# Refining a Three-Helix Minibinder Against a DUF4174 Domain

## How the starting design sat

The target was a DUF4174 domain-containing protein from *Allomuricauda*, and the binder was a 63-residue minibinder made of three helices. Structures and effects on binding alike are presumably reasonable guesses from a structure prediction model; nothing here was measured, and whether any of these designs really binds is unknown.

Target sequence: MKRFPVLMIFMFMLTSHAQEGMLKYRWKKRLVVLVSKDFNDSIPKVQLDLLDQEKERMKDRDMLVLRTSAKSEALGEFSISNNFEGVLLIGKDGGIKARYPFIVEPSKLFEIVDGMPMRKAEMRRKKGN

Starting binder sequence: SSKEEVIARLQELAAGMSPEERAAMIAKMRPVYQEVIKMLEAEGSPQAEELREGYEKNKAVFQ

Folding the sequences together gives this model.
Amino acid sequence: MKRFPVLMIFMFMLTSHAQEGMLKYRWKKRLVVLVSKDFNDSIPKVQLDLLDQEKERMKDRDMLVLRTSAKSEALGEFSISNNFEGVLLIGKDGGIKARYPFIVEPSKLFEIVDGMPMRKAEMRRKKGN
Amino acid sequence: SSKEEVIARLQELAAGMSPEERAAMIAKMRPVYQEVIKMLEAEGSPQAEELREGYEKNKAVFQ
């Protein structure tokens, strides 16, 4: 009996709020997905405020902040427990590039993005006009 | 923003907390950090040690 686990995993991902955002912004935006049980808690609020303070640097890197529920079933595919509260960095290709508990300094996310081949190519094109 | 700015923001938050609230914050942080560190260690990622150091710095703010 042959199994097709890749197809089932792909179909499962299509039912999540995070999946909807990933499909909409594929090849256009990098996603900074905040996962929390309660965005009125002080820790997620500090994380959001730090990211908002860096909105110009975020825009320069095509980075968009999204919020999602900690109970999202799609997180199970990424070996992240239902108790995870933190930040996921998702590349333009839809792949998870980093996972951080709250609170991560935004400059760490920028460092990761600036090391990506696609980002380096983008910077060369901007410099060359 | 820098790690120093993160610590400063956490210090502001902790200043408004009772000892009980600070203990609850540490208890909330611990399992999340432990899980991510364990995943990074299983992947052989050098970021595991970076995150371990970050956890100790954040925890110290609330002690």
């Amino acid at each position: 009996m042959k199994r097709f686990p890749v197809l089932m995993i792909f179909m499962f991902m299509l039912t999540s709020h995070a999946q909807e955002g990933m499909l909409k912004y594929r090849w256009k935006k990098r996603l900074v997905v905040l996962v929390s049980k309660d965005f009125n808690d002080s820790i997620p609020k500090v994380q959001l405020d730090l990211l908002d303070q860096e909105k110009e640097r975020m825009k320069d890197r095509d980075m968009l902040v999204l919020r999602t529920s900690a109970k999202s079933e799609a997180l199970g595919e990424f070996s992240i427990s239902n108790n995870f509260e933190g930040v996921l960095l998702i590349g333009k290709d839809g792949g998870i590039k980093a996972r951080y508990p709250f609170i991560v300094e935004p400059s760490k996310l920028f460092e990761i993005v600036d090391g990506m081949p696609m980002r380096k190519a983008e910077m060369r094109r901007k410099k060359g006009n | 923003s820098s790690k120093e700015e993160v610590i400063a923001r956490l210090q502001e938050l902790a200043a408004g907390m009772s000892p009980e609230e600070r203990a609850a914050m540490i208890a909330k942080m611990r399992p999340v950090y432990q899980e991510v560190i364990k995943m990074l260690e299983a992947e052989g990622s050098p970021q595991a040690e970076e995150l371990r150091e970050g956890y100790e710095k954040n925890k110290a703010v609330f002690q």

In the starting pose, helix 1 of the binder lay near a target helix, where binder Glu5 rested on target Leu50, Leu13 on Ser42, and Arg9 formed a salt bridge with Asp49. Val6 met target Ile103 and Glu105. Helix 2 crossed a mostly nonpolar patch: binder Val32 and Val36 packed against target Phe84 and Pro101, and Tyr33 lay on Pro101. Charged pairs flanked that patch, with binder Lys28 facing target Asp41 and binder Glu43 facing target Arg99. Helix 3 added Leu51 against target Pro101 and a salt bridge from Glu50 to target Lys108. At the binder's N-terminus, the backbone of Ser1 hydrogen-bonded to target Glu54 and Ser107.

Each step below tried one substitution on the incumbent, the best design so far.

## One contact from each helix: positions 5, 33 and 50

The first step was E5G, on helix 1. Glu5 had packed on target Leu50. With glycine there, the modelled interaction got weaker, and the incumbent stood. The model gave no trustworthy placement for the variant, so its contacts cannot be described. Glycine has no side chain to cover Leu50, which may be part of the cause.

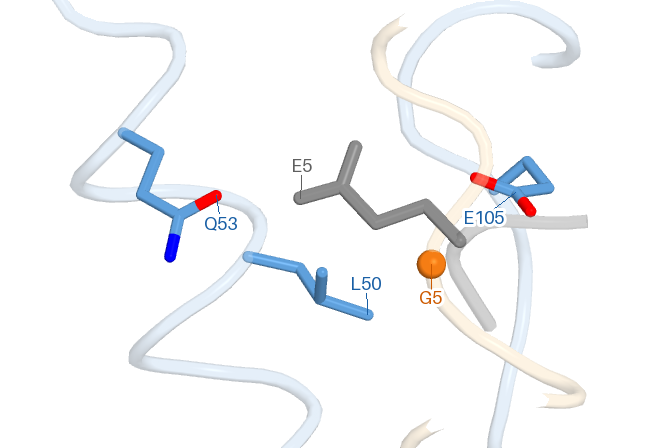
E5G on helix 1, with the old side chain in gray, the new residue in orange and target residues Leu50, Gln53 and Glu105 in blue. Here and below, any dashes link polar atoms that lie close in one sampled model; the text counts only contacts that most of the models share.

The second step moved to helix 2 with Y33R. Tyr33 had packed on target Pro101, and its side chain had hydrogen-bonded to the backbone of target Phe102. The modelled interaction weakened with arginine, so tyrosine was kept. Again the predicted pose was too uncertain to read. A plausible reason is that a charged, flexible chain is a poorer partner for a proline than an aromatic ring.

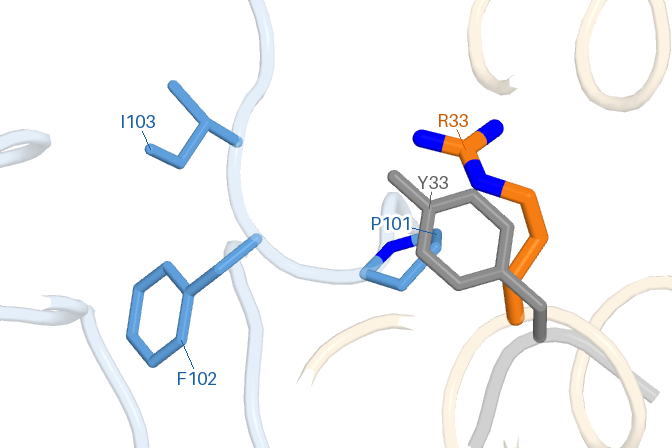
Y33R on helix 2, shown with target residues Pro101, Phe102 and Ile103.

On helix 3, the third step was E50I. Glu50 had held a salt bridge with target Lys108. This time the modelled interaction became much weaker, and Glu50 stayed. No dependable pose came with the variant, but isoleucine carries no charge and could not have kept the salt bridge, which probably contributed.

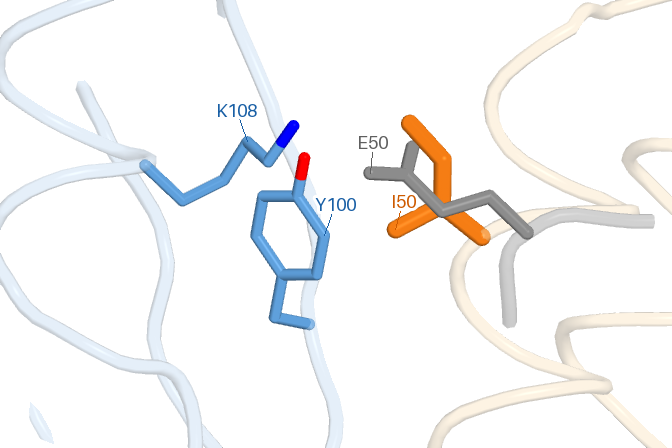
E50I on helix 3, laid onto the earlier design's pose, with target residues Tyr100 and Lys108.

## The inner face of helix 1: position 10

Leu10 made only light contact with target Ile43 and Ile103. The fourth step, L10F, put a larger aromatic side chain there. The modelled interaction dropped sharply, and the incumbent was unchanged. Since the pose was not reliable, the cause stays open; the extra bulk may have been hard to accommodate.

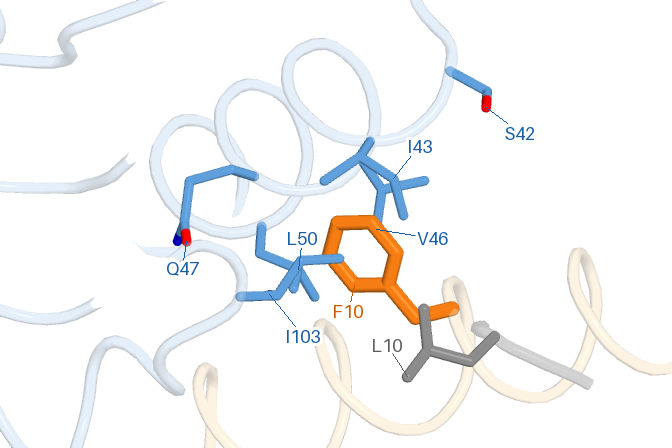
L10F on helix 1, laid onto the earlier design's pose, near target residues Ser42, Ile43, Val46, Gln47, Leu50 and Ile103.

The fifth step tested L10K at the same site, replacing the same light contacts with a long, positively charged chain. It too left the modelled interaction much weaker, so Leu10 remained. The model could not place this variant with confidence either. A charge beside two isoleucines is an unfavorable match, which is one likely reason.

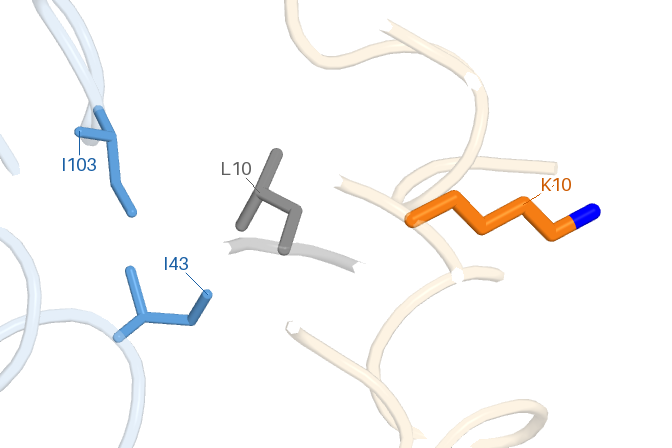
L10K on helix 1, laid onto the earlier design's pose, with target residues Ile43 and Ile103.

## Charge and packing on helices 2 and 3: positions 28, 51 and 35

The sixth step was K28L. Lys28 had formed a salt bridge with target Asp41. The substitution made the modelled interaction much weaker and was not carried forward. Its pose was unclear, but leucine cannot pair with an aspartate's negative charge, and that loss is the simplest explanation.

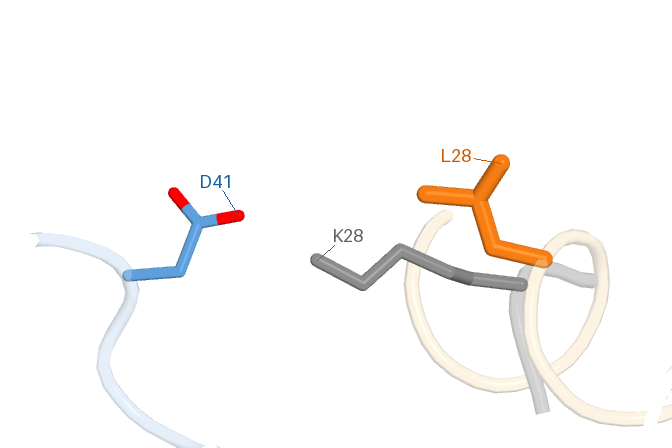
K28L on helix 2, laid onto the earlier design's pose, with target residue Asp41.

At the seventh step, L51F enlarged a helix 3 residue that had packed on target Pro101. A large loss followed in the modelled interaction, and Leu51 was retained. No settled set of contacts emerged for the phenylalanine. Its greater size may not have suited the space beside Pro101.

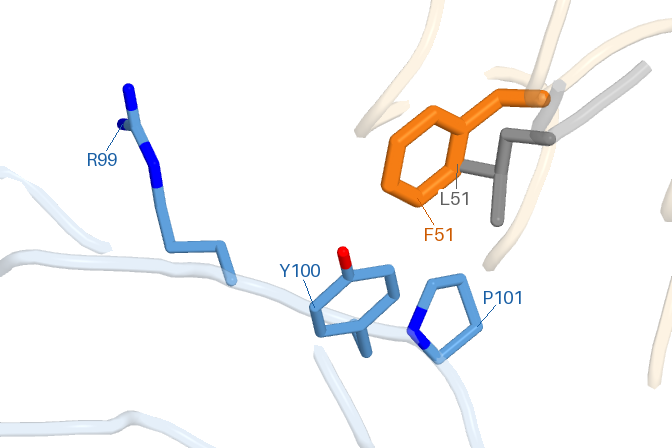
L51F on helix 3, shown with target residues Arg99, Tyr100 and Pro101.

The eighth step was E35K, which reversed a charge on helix 2. Glu35 had hydrogen-bonded to target Ser81. The modelled interaction came out much weaker, leaving the incumbent in place. Without a firm pose, the reason is uncertain: one hydrogen bond hardly seems enough to account for so large a drop.

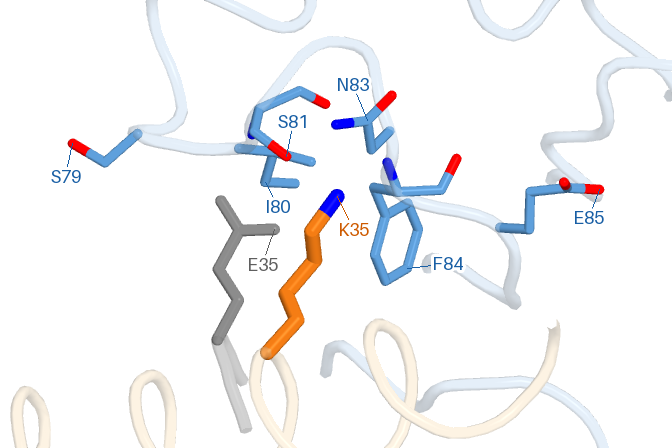
E35K on helix 2, laid onto the earlier design's pose, near target residues Ser79, Ile80, Ser81, Asn83, Phe84 and Glu85.

## Ile103 and Asp41: positions 58 and 28

Near the end of helix 3, binder Asn58 only grazed target Ile103. The ninth step, N58Q, lengthened the side chain while keeping its amide group. The modelled interaction got stronger, and N58Q became part of the incumbent. Gln58's side chain now hydrogen-bonded to the backbone of target Ile103, and binder Ser1 newly packed on target Pro106. The added length probably helped the amide reach the target.

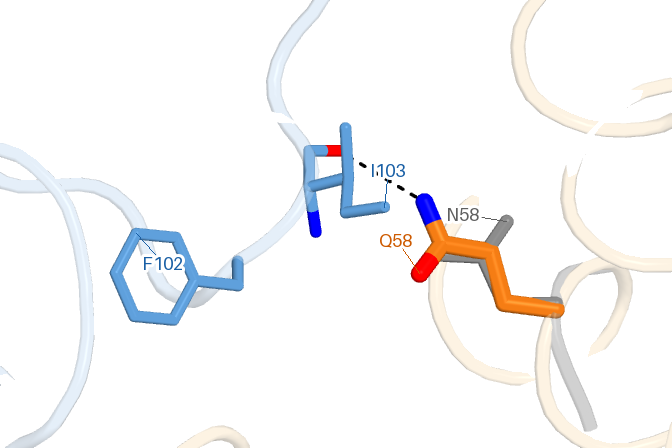
N58Q on helix 3, shown with target residues Phe102 and Ile103.

The tenth step returned to helix 2 with K28Y, again replacing the lysine that was paired with target Asp41. The modelled interaction became far weaker, and Lys28 was kept. Tyr28 did pack on target Ile43 and Glu85, while binder Arg9 lost its packing on target Val46. As with leucine at this position, the lost charge pairing is a likely cause; the new packing evidently did not make up for it.

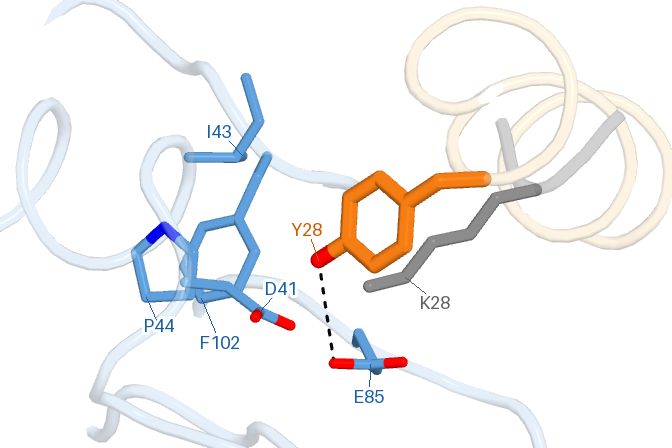
K28Y on helix 2, shown with target residues Asp41, Ile43, Pro44, Glu85 and Phe102.

## The target helix and the binder's first residue: positions 13 and 1

In the incumbent, binder Leu13 packed on target Ser42 and Val46. The eleventh step, L13N, exchanged this nonpolar residue for a polar one. The result was a much weaker modelled interaction, so the substitution was dropped. Asn13 hydrogen-bonded to target Ser42 but no longer packed on Val46, and binder Ser1 lost its contacts with target Pro106 and Ser107. A polar amide is a poor substitute for leucine beside a valine, which may explain some of the loss.

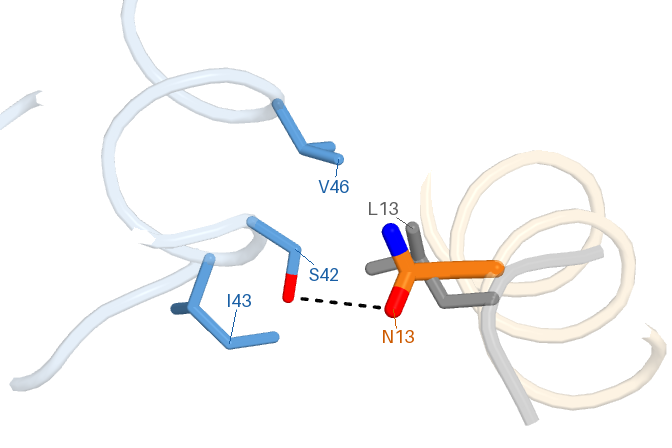
L13N on helix 1, shown with target residues Ser42, Ile43 and Val46.

The twelfth step was S1I, at the N-terminal loop. Ser1 had packed on target Glu54 and Pro106, with a side-chain hydrogen bond to Glu54 and a backbone one to Ser107. Isoleucine left the modelled interaction much weaker, and Ser1 stayed. Locally, Ile1 touched more: it packed on target Leu50, Gln53, Glu54 and Pro106, and its backbone hydrogen-bonded to Glu54 and Ser107. Elsewhere, three binder residues lost packing: Glu5 on target Leu50, Leu13 on Val46, and Met39 on Arg99. Those losses may matter, though the contacts do not fully explain the size of the drop.

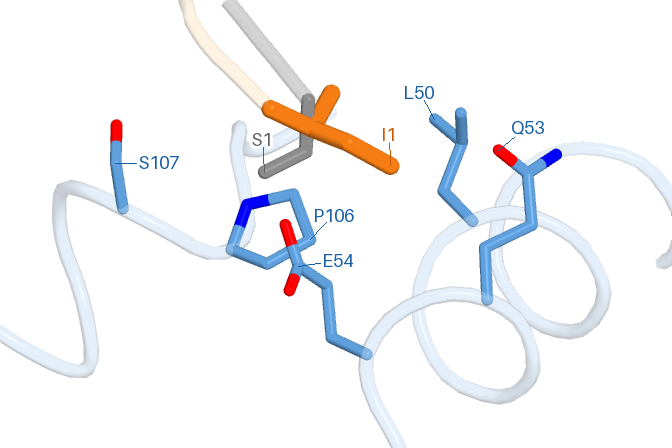
S1I at the N-terminal loop, shown with target residues Leu50, Gln53, Glu54, Pro106 and Ser107.

## Beside the target's Arg99: position 39

Binder Met39, on helix 2, packed on target Arg99. The thirteenth step, M39Q, replaced its nonpolar side chain with a polar one. The modelled interaction strengthened, and the incumbent now carried both N58Q and M39Q. Gln39 made only slight contact with Arg99 in this pose, so the contacts do not explain the gain. A polar amide may simply be more at ease than methionine next to a charged arginine.

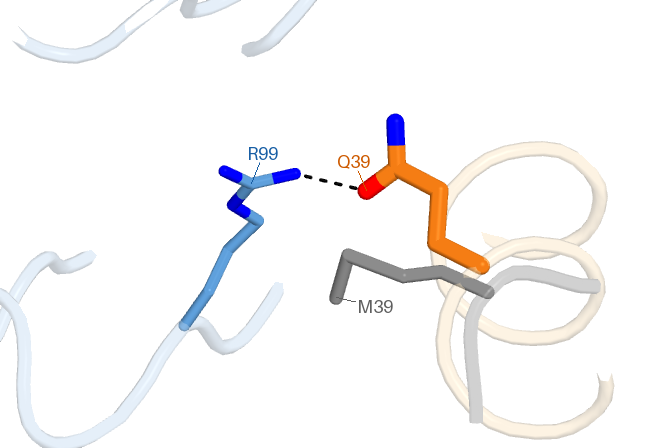
M39Q on helix 2, shown with target residue Arg99.

## The start of helix 1: positions 6 and 5

The fourteenth step was V6F. Val6 had packed on target Ile103 and Glu105. Phenylalanine weakened the modelled interaction, and valine was kept. Phe6 packed more widely, on target Leu50, Ile103, Val104 and Glu105, and binder Ser2 and Lys3 gained hydrogen bonds to Glu105. Yet Ser1 lost its contacts with target Glu54, Pro106 and Ser107, and binder Glu5 came close to Glu54, which has the same charge. The larger ring may have disturbed its neighbors more than its own packing repaid.

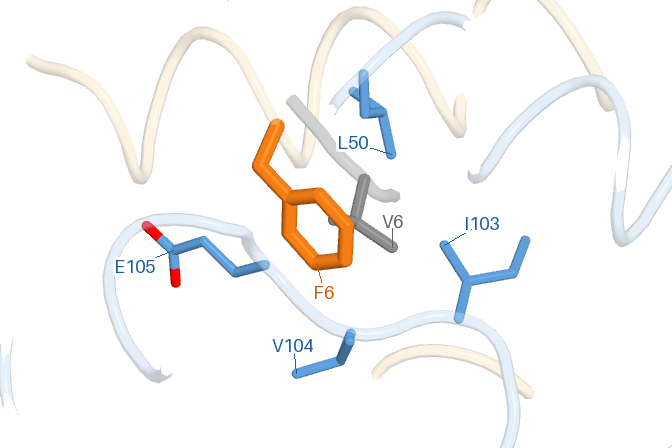
V6F on helix 1, shown with target residues Leu50, Ile103, Val104 and Glu105.

Position 5 came up again at the fifteenth step, with E5R. Glu5 still packed on target Leu50. Arginine made the modelled interaction stronger, and the substitution joined the incumbent. Arg5 kept the packing on Leu50 and added packing and a salt bridge with target Glu54, a hydrogen bond to Gln53, and a backbone hydrogen bond to Glu105. The backbones of binder Glu4 and Val6 also bonded to Glu105, and Val6 packed on Val104, while Ser1 lost its contacts with Glu54, Pro106 and Ser107. The likeliest reason is charge: arginine is opposite in sign to Glu54, whereas the old glutamate was not.

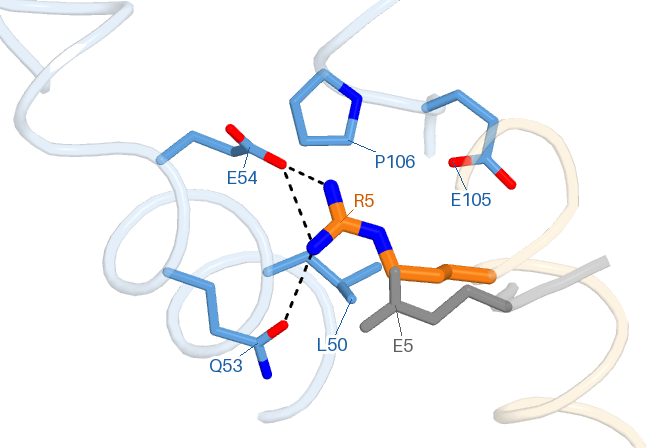
E5R on helix 1, shown with target residues Leu50, Gln53, Glu54, Glu105 and Pro106.

## The nonpolar patch: positions 32 and 51

Binder Val32, on helix 2, packed on target Phe84, Pro101 and Phe102. The sixteenth step, V32I, added a single carbon to it. The modelled interaction got weaker, so valine remained. Ile32 packed on target Ile43, Glu85, Pro101 and Phe102 but gave up Phe84. Binder Glu35 gained packing on Asn83, and Gln58 a hydrogen bond to the backbone of Ile103. Binder Arg5, Val6 and Arg9 lost packing on Leu50, Val104 and Val46 respectively. Even a small increase in size may have shifted the fit along helix 1.

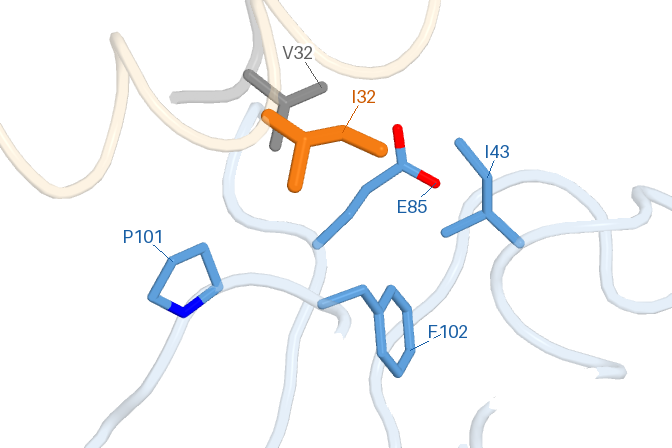
V32I on helix 2, with the old binder laid onto the new pose, near target residues Ile43, Glu85, Pro101 and Phe102.

The seventeenth step, L51D, went back to helix 3, where Leu51 now packed on target Tyr100 and Pro101. Aspartate brought a large weakening of the modelled interaction, and the incumbent held. Asp51 sat against target Pro101 and Phe102. Binder Leu10 and Gln58 gained contacts with Ile103, but Glu4 lost its backbone bond to Glu105, Arg5 its hydrogen bond to Gln53, and Val6 its packing on Val104. A negative charge against a proline and a phenylalanine is a poor match and a probable cause.

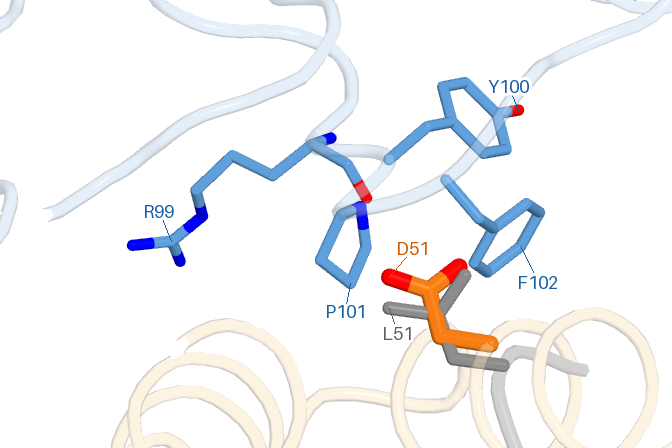
L51D on helix 3, shown with target residues Arg99, Tyr100, Pro101 and Phe102.

The eighteenth step repeated L51F, now on the improved incumbent, where Leu51 had the same contacts with Tyr100 and Pro101. The modelled interaction weakened once more, though by less than at the first attempt, and Leu51 stayed. Phe51 packed on target Arg99, Tyr100 and Pro101. Meanwhile binder Tyr33 lost a hydrogen bond to the backbone of Pro101, and Gln47 lost its contacts with Ala98 and Arg99. The bulkier ring may have gained its own contacts at the expense of those nearby.

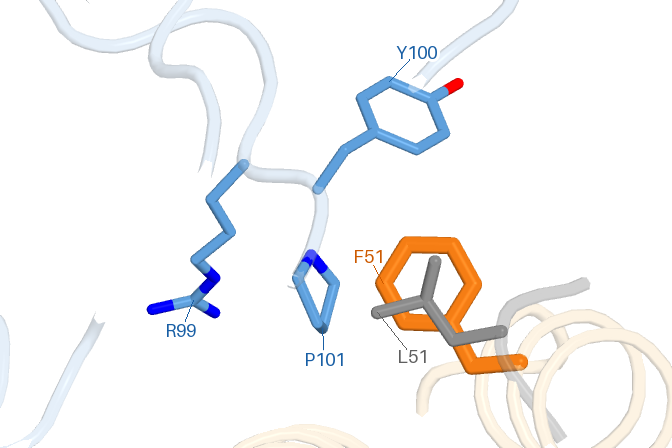
L51F on helix 3 of the later incumbent, shown with target residues Arg99, Tyr100 and Pro101.

## The edge of helix 3: position 47

Binder Gln47 packed on target Ala98, and its side chain hydrogen-bonded to the backbone of Arg99. The nineteenth step, Q47N, shortened it by one carbon. The modelled interaction was essentially unchanged, and the incumbent kept its glutamine. Asn47 made no lasting contact with the target, perhaps because it is shorter. The contacts it gave up seem to have counted for little in the prediction.

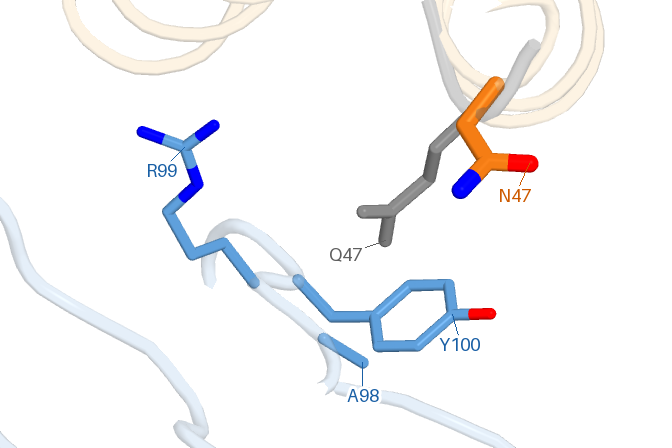
Q47N on helix 3, shown with target residues Ala98, Arg99 and Tyr100.

## The final interface

The overall best design carried E5R/M39Q/N58Q, and its modelled interaction was much stronger than that of the starting design.

Final binder sequence: SSKERVIARLQELAAGMSPEERAAMIAKMRPVYQEVIKQLEAEGSPQAEELREGYEKQKAVFQ

In its confidently predicted pose, binder Arg5 engaged target Leu50, Gln53, Glu54 and Glu105, and Gln39 hydrogen-bonded to Arg99. Gln58 had no listed contact in this pose, so the bond that appeared with N58Q should be treated as intermittent.

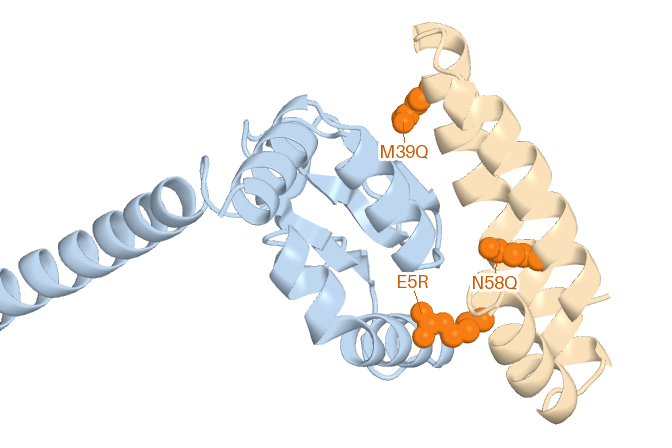
The whole final complex, with the target in pale blue, the binder in pale orange, and the side chains that differ from the start as orange spheres.

## What this target wants from a binder

The predictions favor a nonpolar center of modest size, framed by well-matched charges. Against target Pro101 and its neighbors Tyr100 and Phe102, they favor leucine at binder position 51, where both phenylalanine and aspartate fell short, and valine at 32, where even isoleucine was weaker. Tyrosine at 33 was preferred to arginine. On helix 1, leucine was favored at 10 and 13 and valine at 6; the substitutions tried there, whether bulkier or more polar, all weakened the modelled interaction.

Around that center, charge appears to matter most. The predictions favor lysine at 28 opposite target Asp41, glutamate at 50 opposite Lys108, and arginine at 5 opposite Glu54. Neither leucine nor tyrosine could stand in for Lys28. Glutamate was also favored over lysine at 35, though the reason is unclear. Beside target Arg99, glutamine at 39 did better than methionine, while the salt bridge from binder Glu43 was never tested by substitution.

Some positions teach caution. Glutamine at 58 was favored over asparagine, but its hydrogen bond came and went. At 47, glutamine and asparagine were predicted to do equally well despite different contacts. And at 1 and 6, larger side chains touched more of the target yet weakened the modelled interaction. What the predictions advise against, then, is extra bulk in the nonpolar center, charge placed against it, and the loss of a matched salt bridge, even when the replacement gains contacts of its own.